A tryptophan on a helix of the target, next to the edge of a beta strand, is the landmark of this binding site. The target is a type VI secretion-associated protein from Acetobacter, and its partner is a 63-residue minibinder.

Target sequence: MIAPYVGYYGKLPSRGDFLRGGLPDDMNDRLHDWITHQIAGSRERLGDAFEEVWHAAPFWHFTITSGRLSPNCAVTGVWAPSVDKVGRCFPFVLAIVHDPRDVLYRALAPFSDVVRDAIASGKDPDVVDQEITRLCGYPWPSAPPERDIWWLETHSGPQVTLRCALPVDQAFDWLLTTPDRGRGS

Starting binder: MKEFDLEEPTKLQKSFMDVIISLIKKKGFNFTLDEFLSVQKDLGFSDEDLKEIEKMYKAAGYN

Computed backbone of the complex, before any changes:
Amino acid sequence: MIAPYVGYYGKLPSRGDFLRGGLPDDMNDRLHDWITHQIAGSRERLGDAFEEVWHAAPFWHFTITSGRLSPNCAVTGVWAPSVDKVGRCFPFVLAIVHDPRDVLYRALAPFSDVVRDAIASGKDPDVVDQEITRLCGYPWPSAPPERDIWWLETHSGPQVTLRCALPVDQAFDWLLTTPDRGRGS
Amino acid sequence: MKEFDLEEPTKLQKSFMDVIISLIKKKGFNFTLDEFLSVQKDLGFSDEDLKEIEKMYKAAGYN
Repeated sequence: MIAPYVGYYGKLPSRGDFLRGGLPDDMNDRLHDWITHQIAGSRERLGDAFEEVWHAAPFWHFTITSGRLSPNCAVTGVWAPSVDKVGRCFPFVLAIVHDPRDVLYRALAPFSDVVRDAIASGKDPDVVDQEITRLCGYPWPSAPPERDIWWLETHSGPQVTLRCALPVDQAFDWLLTTPDRGRGS
Repeated sequence: MKEFDLEEPTKLQKSFMDVIISLIKKKGFNFTLDEFLSVQKDLGFSDEDLKEIEKMYKAAGYN
């Protein structure tokens, strides 16, 4: 049994460099390698459409239990299409590392709100760190997913779910091209 | 609620995804259900399959 902990990897509009906080080095490396290979492939496959697709892409929630990010733990988090200070496309990933038997889905909404605000308002990473610390002071709820899943919640239409650990190639493109029905667009 | 298995998609799910990507590459998000279904029909799907593909389109939230 491990105590759950929260970290992040990626880029925010407030900074020009890769942001790392609270995750093990091997998990940061796995995220980096996966993301960079998939963005490069997606740029090739989508060509001139890539930028439009990226900027319209939705936030996702995910749970990965298969060991692709952490050999012994579940990783539940928020995937957010983001940019750096000069506009280069790169996600911001907030990850909660936890026992696969623990439930985190109800706690995820406050973390996704923090990420959304940081991107939309250009918040400094120090603000994100403060909010994570505050949220980690509360009890964790129960009942995680039993397998790898990505999901997008909508208030007015069907929920979309994807069965996948870390999507690659055209599966990654699907992550970017699914409409964000939660905004009513 | 529609679940897509990206590791082992069905034939209909794969064609759905391929045609969506192709349309986005060609015209961004500026396509209609009728255009989407026309491409699927040209690929040779039956009327029964086209009905299922249309349900997937609407469940995914495309215009």

All structures and binding effects described here are computed predictions, not measurements.

The binder starts with a short strand paired against target residues Thr161 to Arg163, while its first helix lies across the target helix bearing that tryptophan, Trp174. Every mutation is made in the binder, and each variant is compared with the parent, the best design up to that point.

## Tyr29 and Phe62

The first variant combines Phe29 to Tyr with Tyr62 to Phe. Both lie in loops: Phe29 rests on target Val53 and Ala56, while Tyr62 packs against target Pro179 and hydrogen bonds to the Thr177 backbone.

The variant is predicted to bind better and becomes the parent. Phe62 keeps the Pro179 contact without the hydrogen bond, and Tyr29 only grazes the target. Elsewhere, binder Lys14 reaches target Gln170, suggesting a small repositioning, but neither mutation can be credited alone.

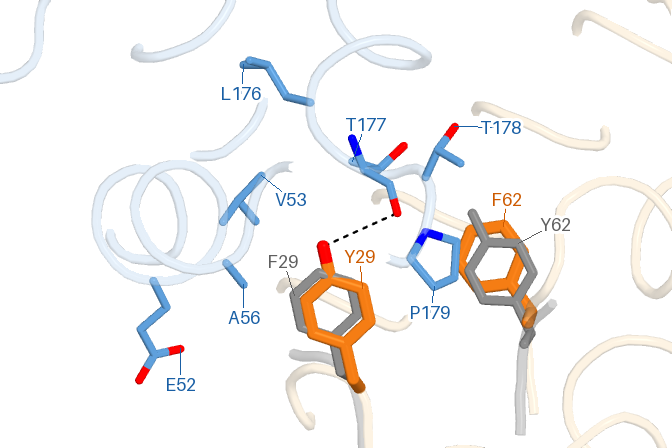
Phe29 to Tyr and Tyr62 to Phe near target Val53, Ala56, Thr177 and Pro179, with old side chains gray, new ones orange and target residues blue. Dashes in these pictures mark polar contacts in a single prediction; some don't hold up in repeat predictions, and the text doesn't count them.

## Thr1

Met1, at the binder's N-terminus, leans on target Gln159. With Met1 to Thr, predicted binding is about the same, and the parent stays. Threonine touches the same glutamine, so this contact does not seem to need a long side chain.

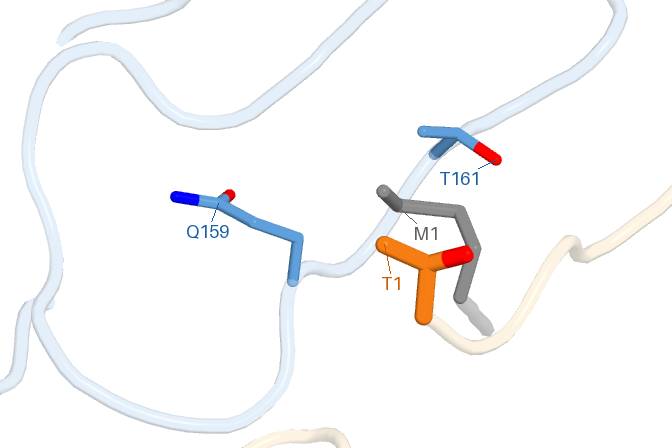
Met1 to Thr beside target Gln159 and Thr161.

## Tyr3 and Met20

Glu3 to Tyr is paired with Ile20 to Met. Glu3, on the binder's strand, forms salt bridges with target Arg147 and Arg163; Ile20, on the first helix, just brushes target Thr177.

This variant is expected to be a much weaker binder and is dropped. Met20 reaches target Trp174, but Tyr3 keeps only a contact with Thr161. Losing the charge pairing is a likely cause, though the two mutations are not separated.

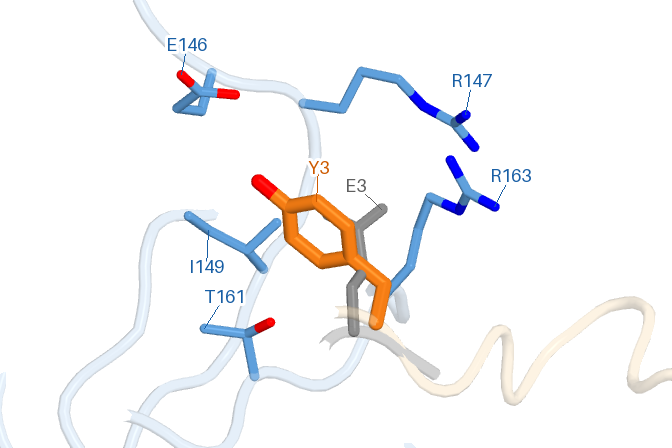
Glu3 to Tyr near target Arg147, Thr161 and Arg163.

## Ser1

Met1 to Ser revisits the residue lying against target Gln159. The variant is predicted to bind worse, so Met1 remains. Serine still touches Gln159, while binder Phe4 loses target Val160. Since threonine is tolerated, the local contacts offer no clear explanation.

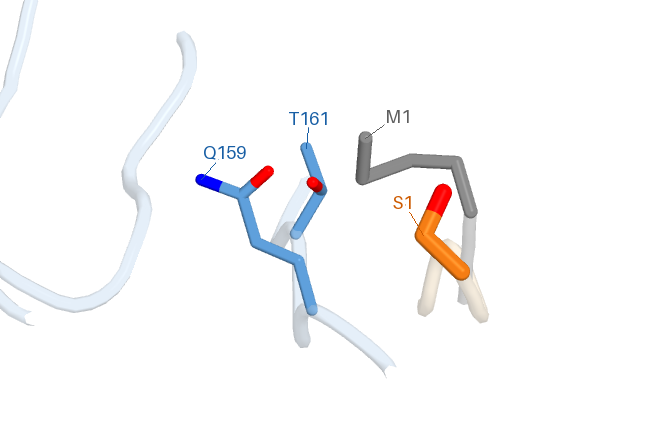
Met1 to Ser beside target Gln159 and Thr161.

## Ser18

Asp18, on the first helix, hydrogen bonds to target Gln170. Asp18 to Ser gives what is expected to be a stronger binder, and this becomes the parent.

Serine preserves the bond, and binder Glu7 gains a backbone hydrogen bond with target Arg163. A neutral hydroxyl may suit this spot because it costs less to desolvate than a carboxylate and brings no negative charge toward the helix carrying target Asp173.

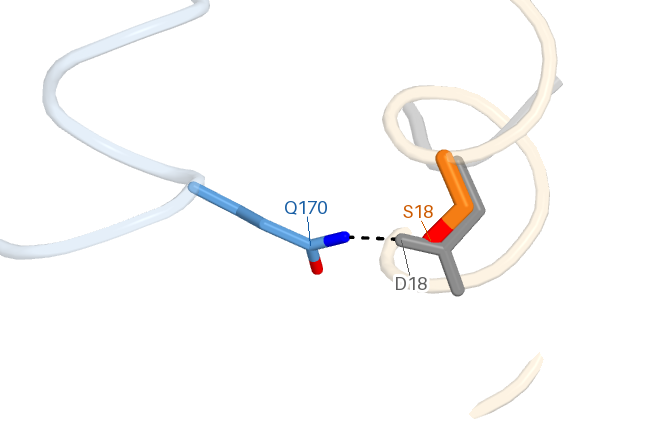
Asp18 to Ser beside target Gln170.

## Ala6 and Asp63

Here the mutations are Leu6 to Ala and Asn63 to Asp. Leu6, just past the strand, nestles against target Leu162, Ala171 and Trp174. The C-terminal Asn63 hardly reaches target Arg181.

The pair is predicted to bind worse and is set aside. Ala6 keeps its backbone bond to target Arg163 and touches Cys164, but loses leucine's hydrophobic contacts; Asp63 finds no stable partner. The vacated space at position 6 is the likelier culprit, although it is not tested alone.

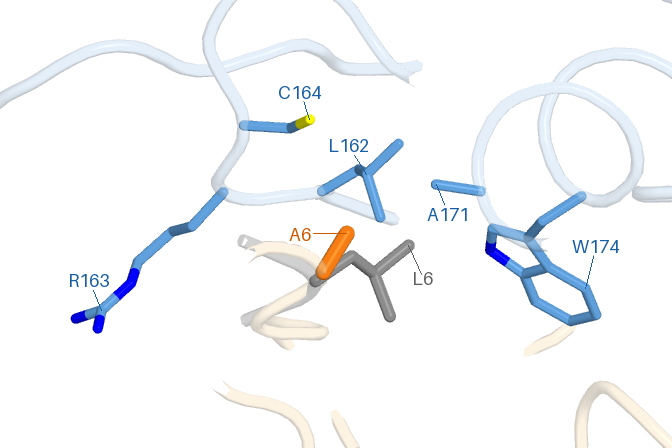
Leu6 to Ala among target Leu162, Cys164, Ala171 and Trp174.

## Gln25

Lys25, on the first helix, hydrogen bonds to the backbone of target Arg45 and packs on Leu46. After Lys25 to Gln, the design is predicted to bind far worse, so lysine stays.

Glutamine retains the packing but not the hydrogen bond. Arg45 lies near the end of a target helix, where exposed carbonyls probably favor lysine's reach and positive charge.

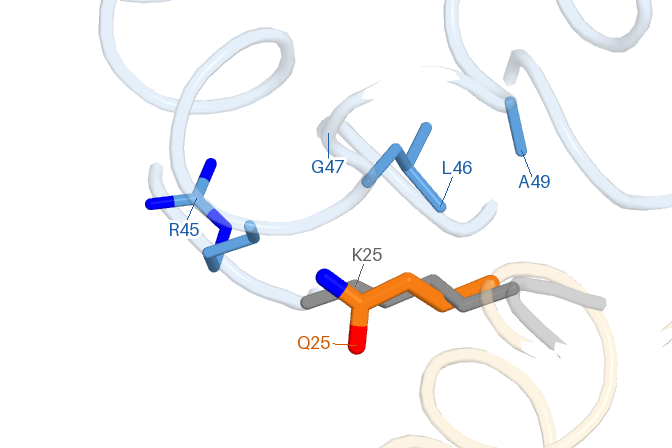
Lys25 to Gln near target Arg45 and Leu46.

## Ile4

Phe4 to Ile alters a strand residue that packs against target Val160, Leu162 and Trp174, with its backbone bonded to Thr161 and Arg163. The variant is expected to be a stronger binder and takes over as parent.

Isoleucine keeps all these contacts. Elsewhere, binder Met17 meets target Thr177, Tyr29 bonds to that threonine's backbone, and the binder's Ala60 backbone bonds to target Gln159. Beta-branched residues favor strands, and the smaller side chain may let the surfaces settle closer.

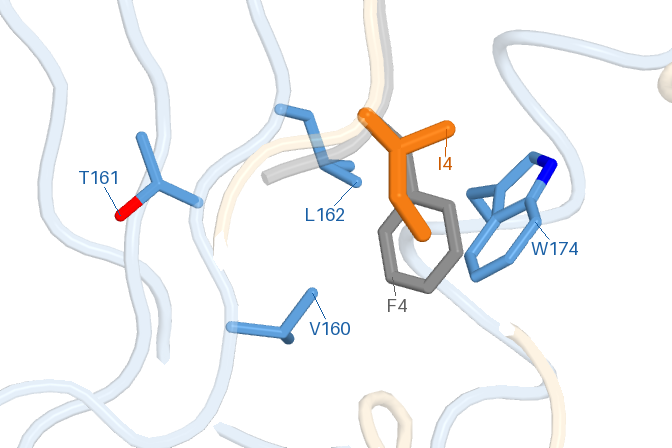
Phe4 to Ile against target Val160, Leu162 and Trp174.

## Ser17

Met17 extends from the first helix across target Gln170, Asp173, Trp174 and Thr177. Met17 to Ser is predicted to bind worse and is not kept. Serine reaches only Gln170, and neighboring binder Ser18 loses its hydrogen bond. Covering this face of the target helix appears to take a long nonpolar side chain.

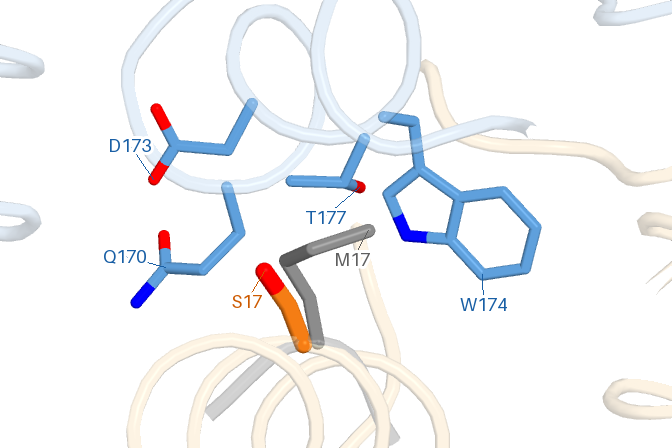
Met17 to Ser facing target Gln170, Asp173, Trp174 and Thr177.

## Phe2 and Phe21

Lys2 to Phe comes with Ile21 to Phe. Lys2, just before the strand, bonds backbone to backbone with target Thr161. Ile21, on the first helix, fits between target Arg45, Leu46 and Asp173.

A much weaker binder is expected, and the parent stands. Phe2 adds contacts with target Gln159 and Val160, while Phe21 leaves Arg45 and Leu46 for Gln170, Trp174 and Thr177. Binder Ile4 and Leu6 both lose packing, so the rings may disturb the fit, though either could be responsible.

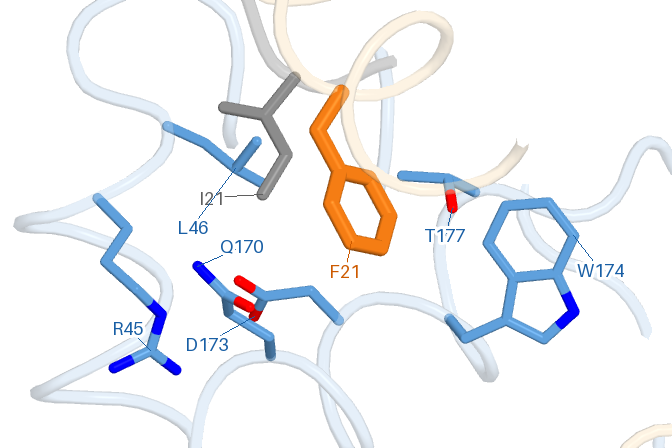
Ile21 to Phe among target Arg45, Leu46, Asp173 and Trp174.

## Arg2 and Lys7

This variant joins Lys2 to Arg with Glu7 to Lys. Lys2 pairs with the target's Thr161 backbone. Glu7, in the loop after the strand, bonds to the backbones of target Arg163 and Ala165, and sits near the like-charged Asp148.

Predicted binding barely changes, and neither mutation is adopted. Arg2 adds a backbone bond to target Gln159. Lys7 loses the Ala165 bond and lies close to positive Arg163, perhaps trading one repulsion for another.

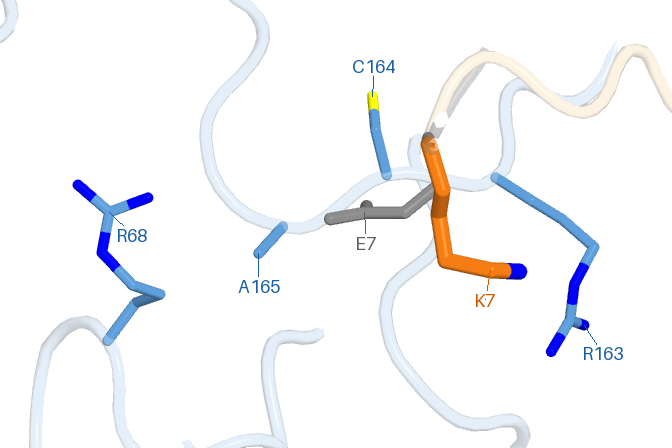
Glu7 to Lys near target Arg163, Cys164 and Ala165.

## Arg60

Ala60, on the third helix, touches target Trp174 and bonds through its backbone to Gln159. With Ala60 to Arg, the variant is predicted to bind far worse and is discarded.

Arginine makes new hydrogen bonds to target Thr178 and the backbones of Trp174 and Thr177. However, binder Glu7 and Lys25 lose their bonds to target Arg163 and Arg45, respectively. Making room for arginine probably shifts the binder, at a cost its new bonds cannot repay.

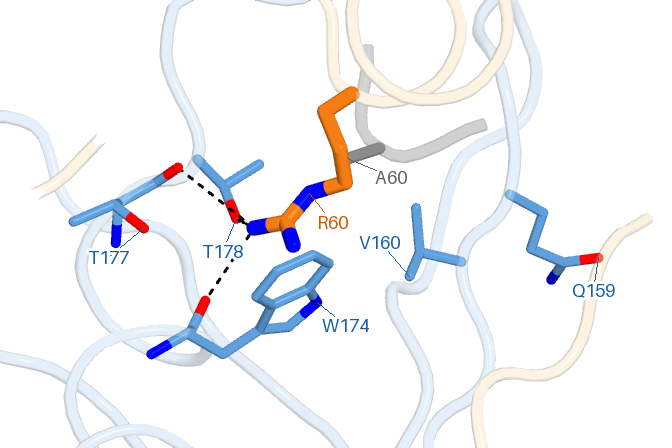
Ala60 to Arg near target Gln159, Trp174, Thr177 and Thr178.

## Val4

Ile4 to Val trims a carbon from the strand residue contacting target Val160, Leu162 and Trp174. The result is expected to be a weaker binder, so Ile4 stays.

Valine maintains the backbone pairing but no longer reaches Val160. Beta branching alone is apparently not enough: isoleucine seems to fill a space for which valine is too short and phenylalanine too bulky.

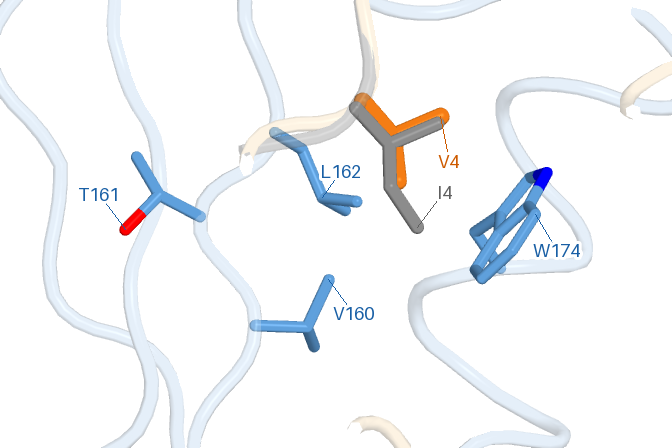
Ile4 to Val against target Val160, Leu162 and Trp174.

## Arg3

Glu3 to Arg reverses the charge that pairs with target Arg147 and Arg163. The variant is predicted to bind worse and is rejected. Arg3 still packs on target Thr161 and Arg163, but the salt bridges give way to neighboring positive charges. Together with the Tyr3 variant, this suggests that the position needs an acid.

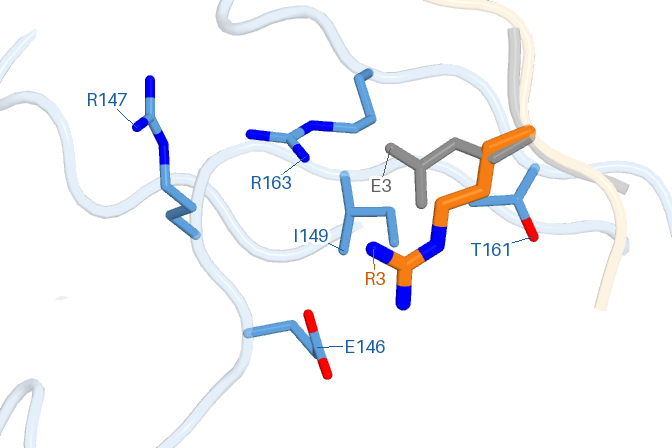
Glu3 to Arg near target Arg147, Thr161 and Arg163.

## Thr60

Ala60 to Thr enlarges the helical residue beside target Trp174 and Gln159. This variant is expected to be a much weaker binder, and alanine is retained.

No reliable bound arrangement emerges, so contacts cannot explain the result. Threonine is less suited to helices, and taken with Arg60, its outcome suggests there is little spare room here.

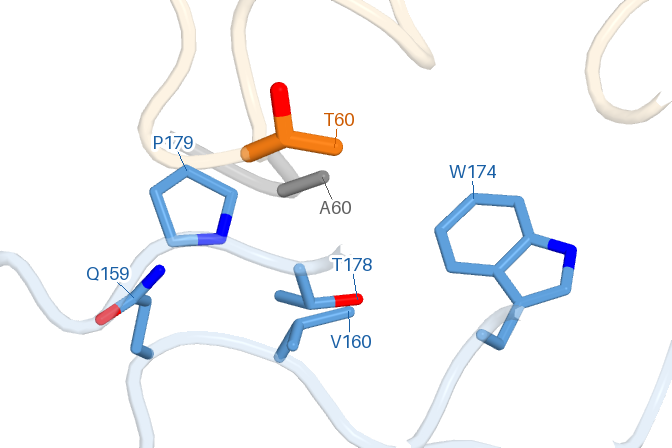
Ala60 to Thr, overlaid on the parent's pose, near target Gln159 and Trp174.

## Met2

Lys2 meets target Thr161 through its backbone alone. Lys2 to Met is predicted to bind about as well as the parent, which is kept. Met2 holds that bond and adds another to the target's Gln159 backbone. With the main chain doing the work, the side chain probably matters little.

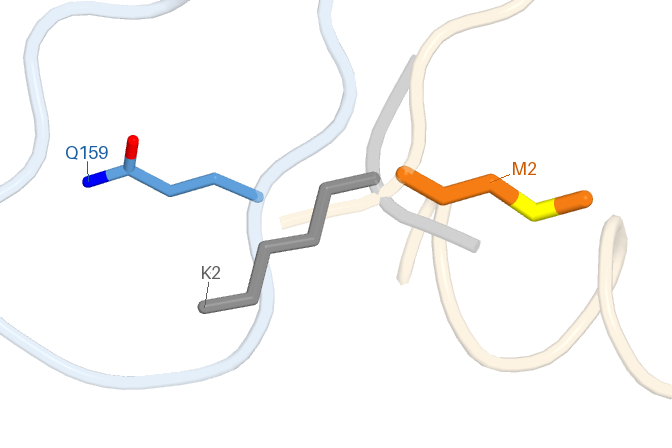
Lys2 to Met beside target Gln159.

## Tyr6

Leu6 to Tyr puts an aromatic ring where leucine packs among target Leu162, Cys164, Ala171 and Trp174. The variant is predicted to bind far worse and is not carried forward. Its placement on the target is too uncertain to assign contacts, but a rigid ring with a polar tip plausibly fits this hydrophobic niche poorly.

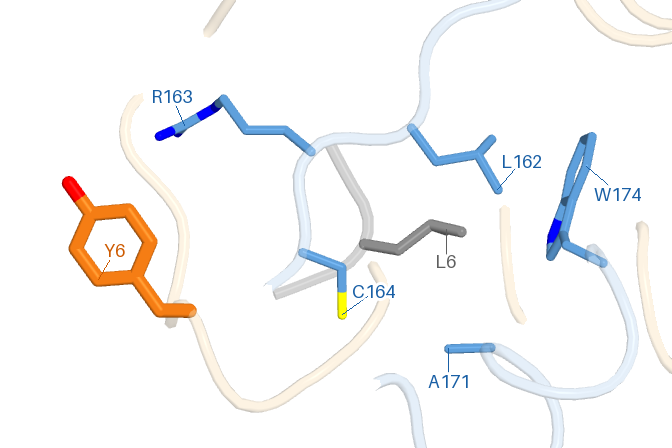
Leu6 to Tyr, overlaid on the parent's pose, near target Leu162, Cys164, Ala171 and Trp174.

## What the target favors

The best design carries Phe4 to Ile, Asp18 to Ser, Phe29 to Tyr and Tyr62 to Phe. It is predicted to bind far better than the starting design, with a confidently modelled interface.

Final binder: MKEIDLEEPTKLQKSFMSVIISLIKKKGYNFTLDEFLSVQKDLGFSDEDLKEIEKMYKAAGFN

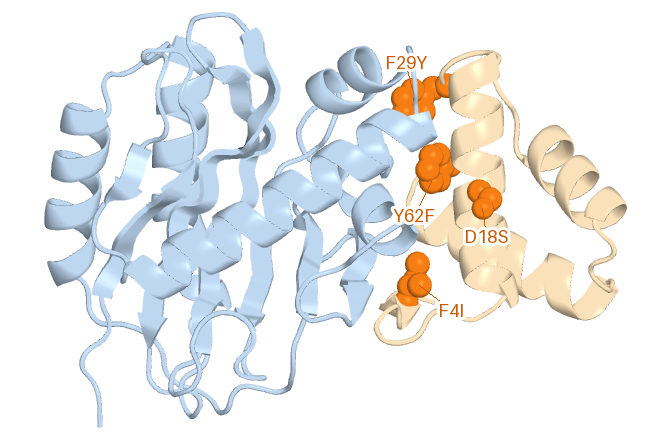
The final complex, with the target pale blue, the binder pale orange and side chains that differ from the start as orange spheres.

The predictions favor a binder that pairs a strand with target Thr161 to Arg163 and surrounds Trp174 with well-sized nonpolar side chains: isoleucine at binder position 4, leucine at 6, methionine at 17 and a small alanine at 60. Around this core, they favor an acid at 3 for target Arg147 and Arg163, serine at 18 for Gln170, and lysine at 25 for the Arg45 backbone. Tyr29 and Phe62, near target Thr177 and Pro179, are supported only as a pair.

Binder position 2 appears comparatively tolerant. The predictions argue against shrinking the core side chains, adding bulk at 6 or 60 (and possibly 21), or removing the charges at 3 and 25. A mutation's new contacts are no guarantee of better predicted binding when existing ones are displaced.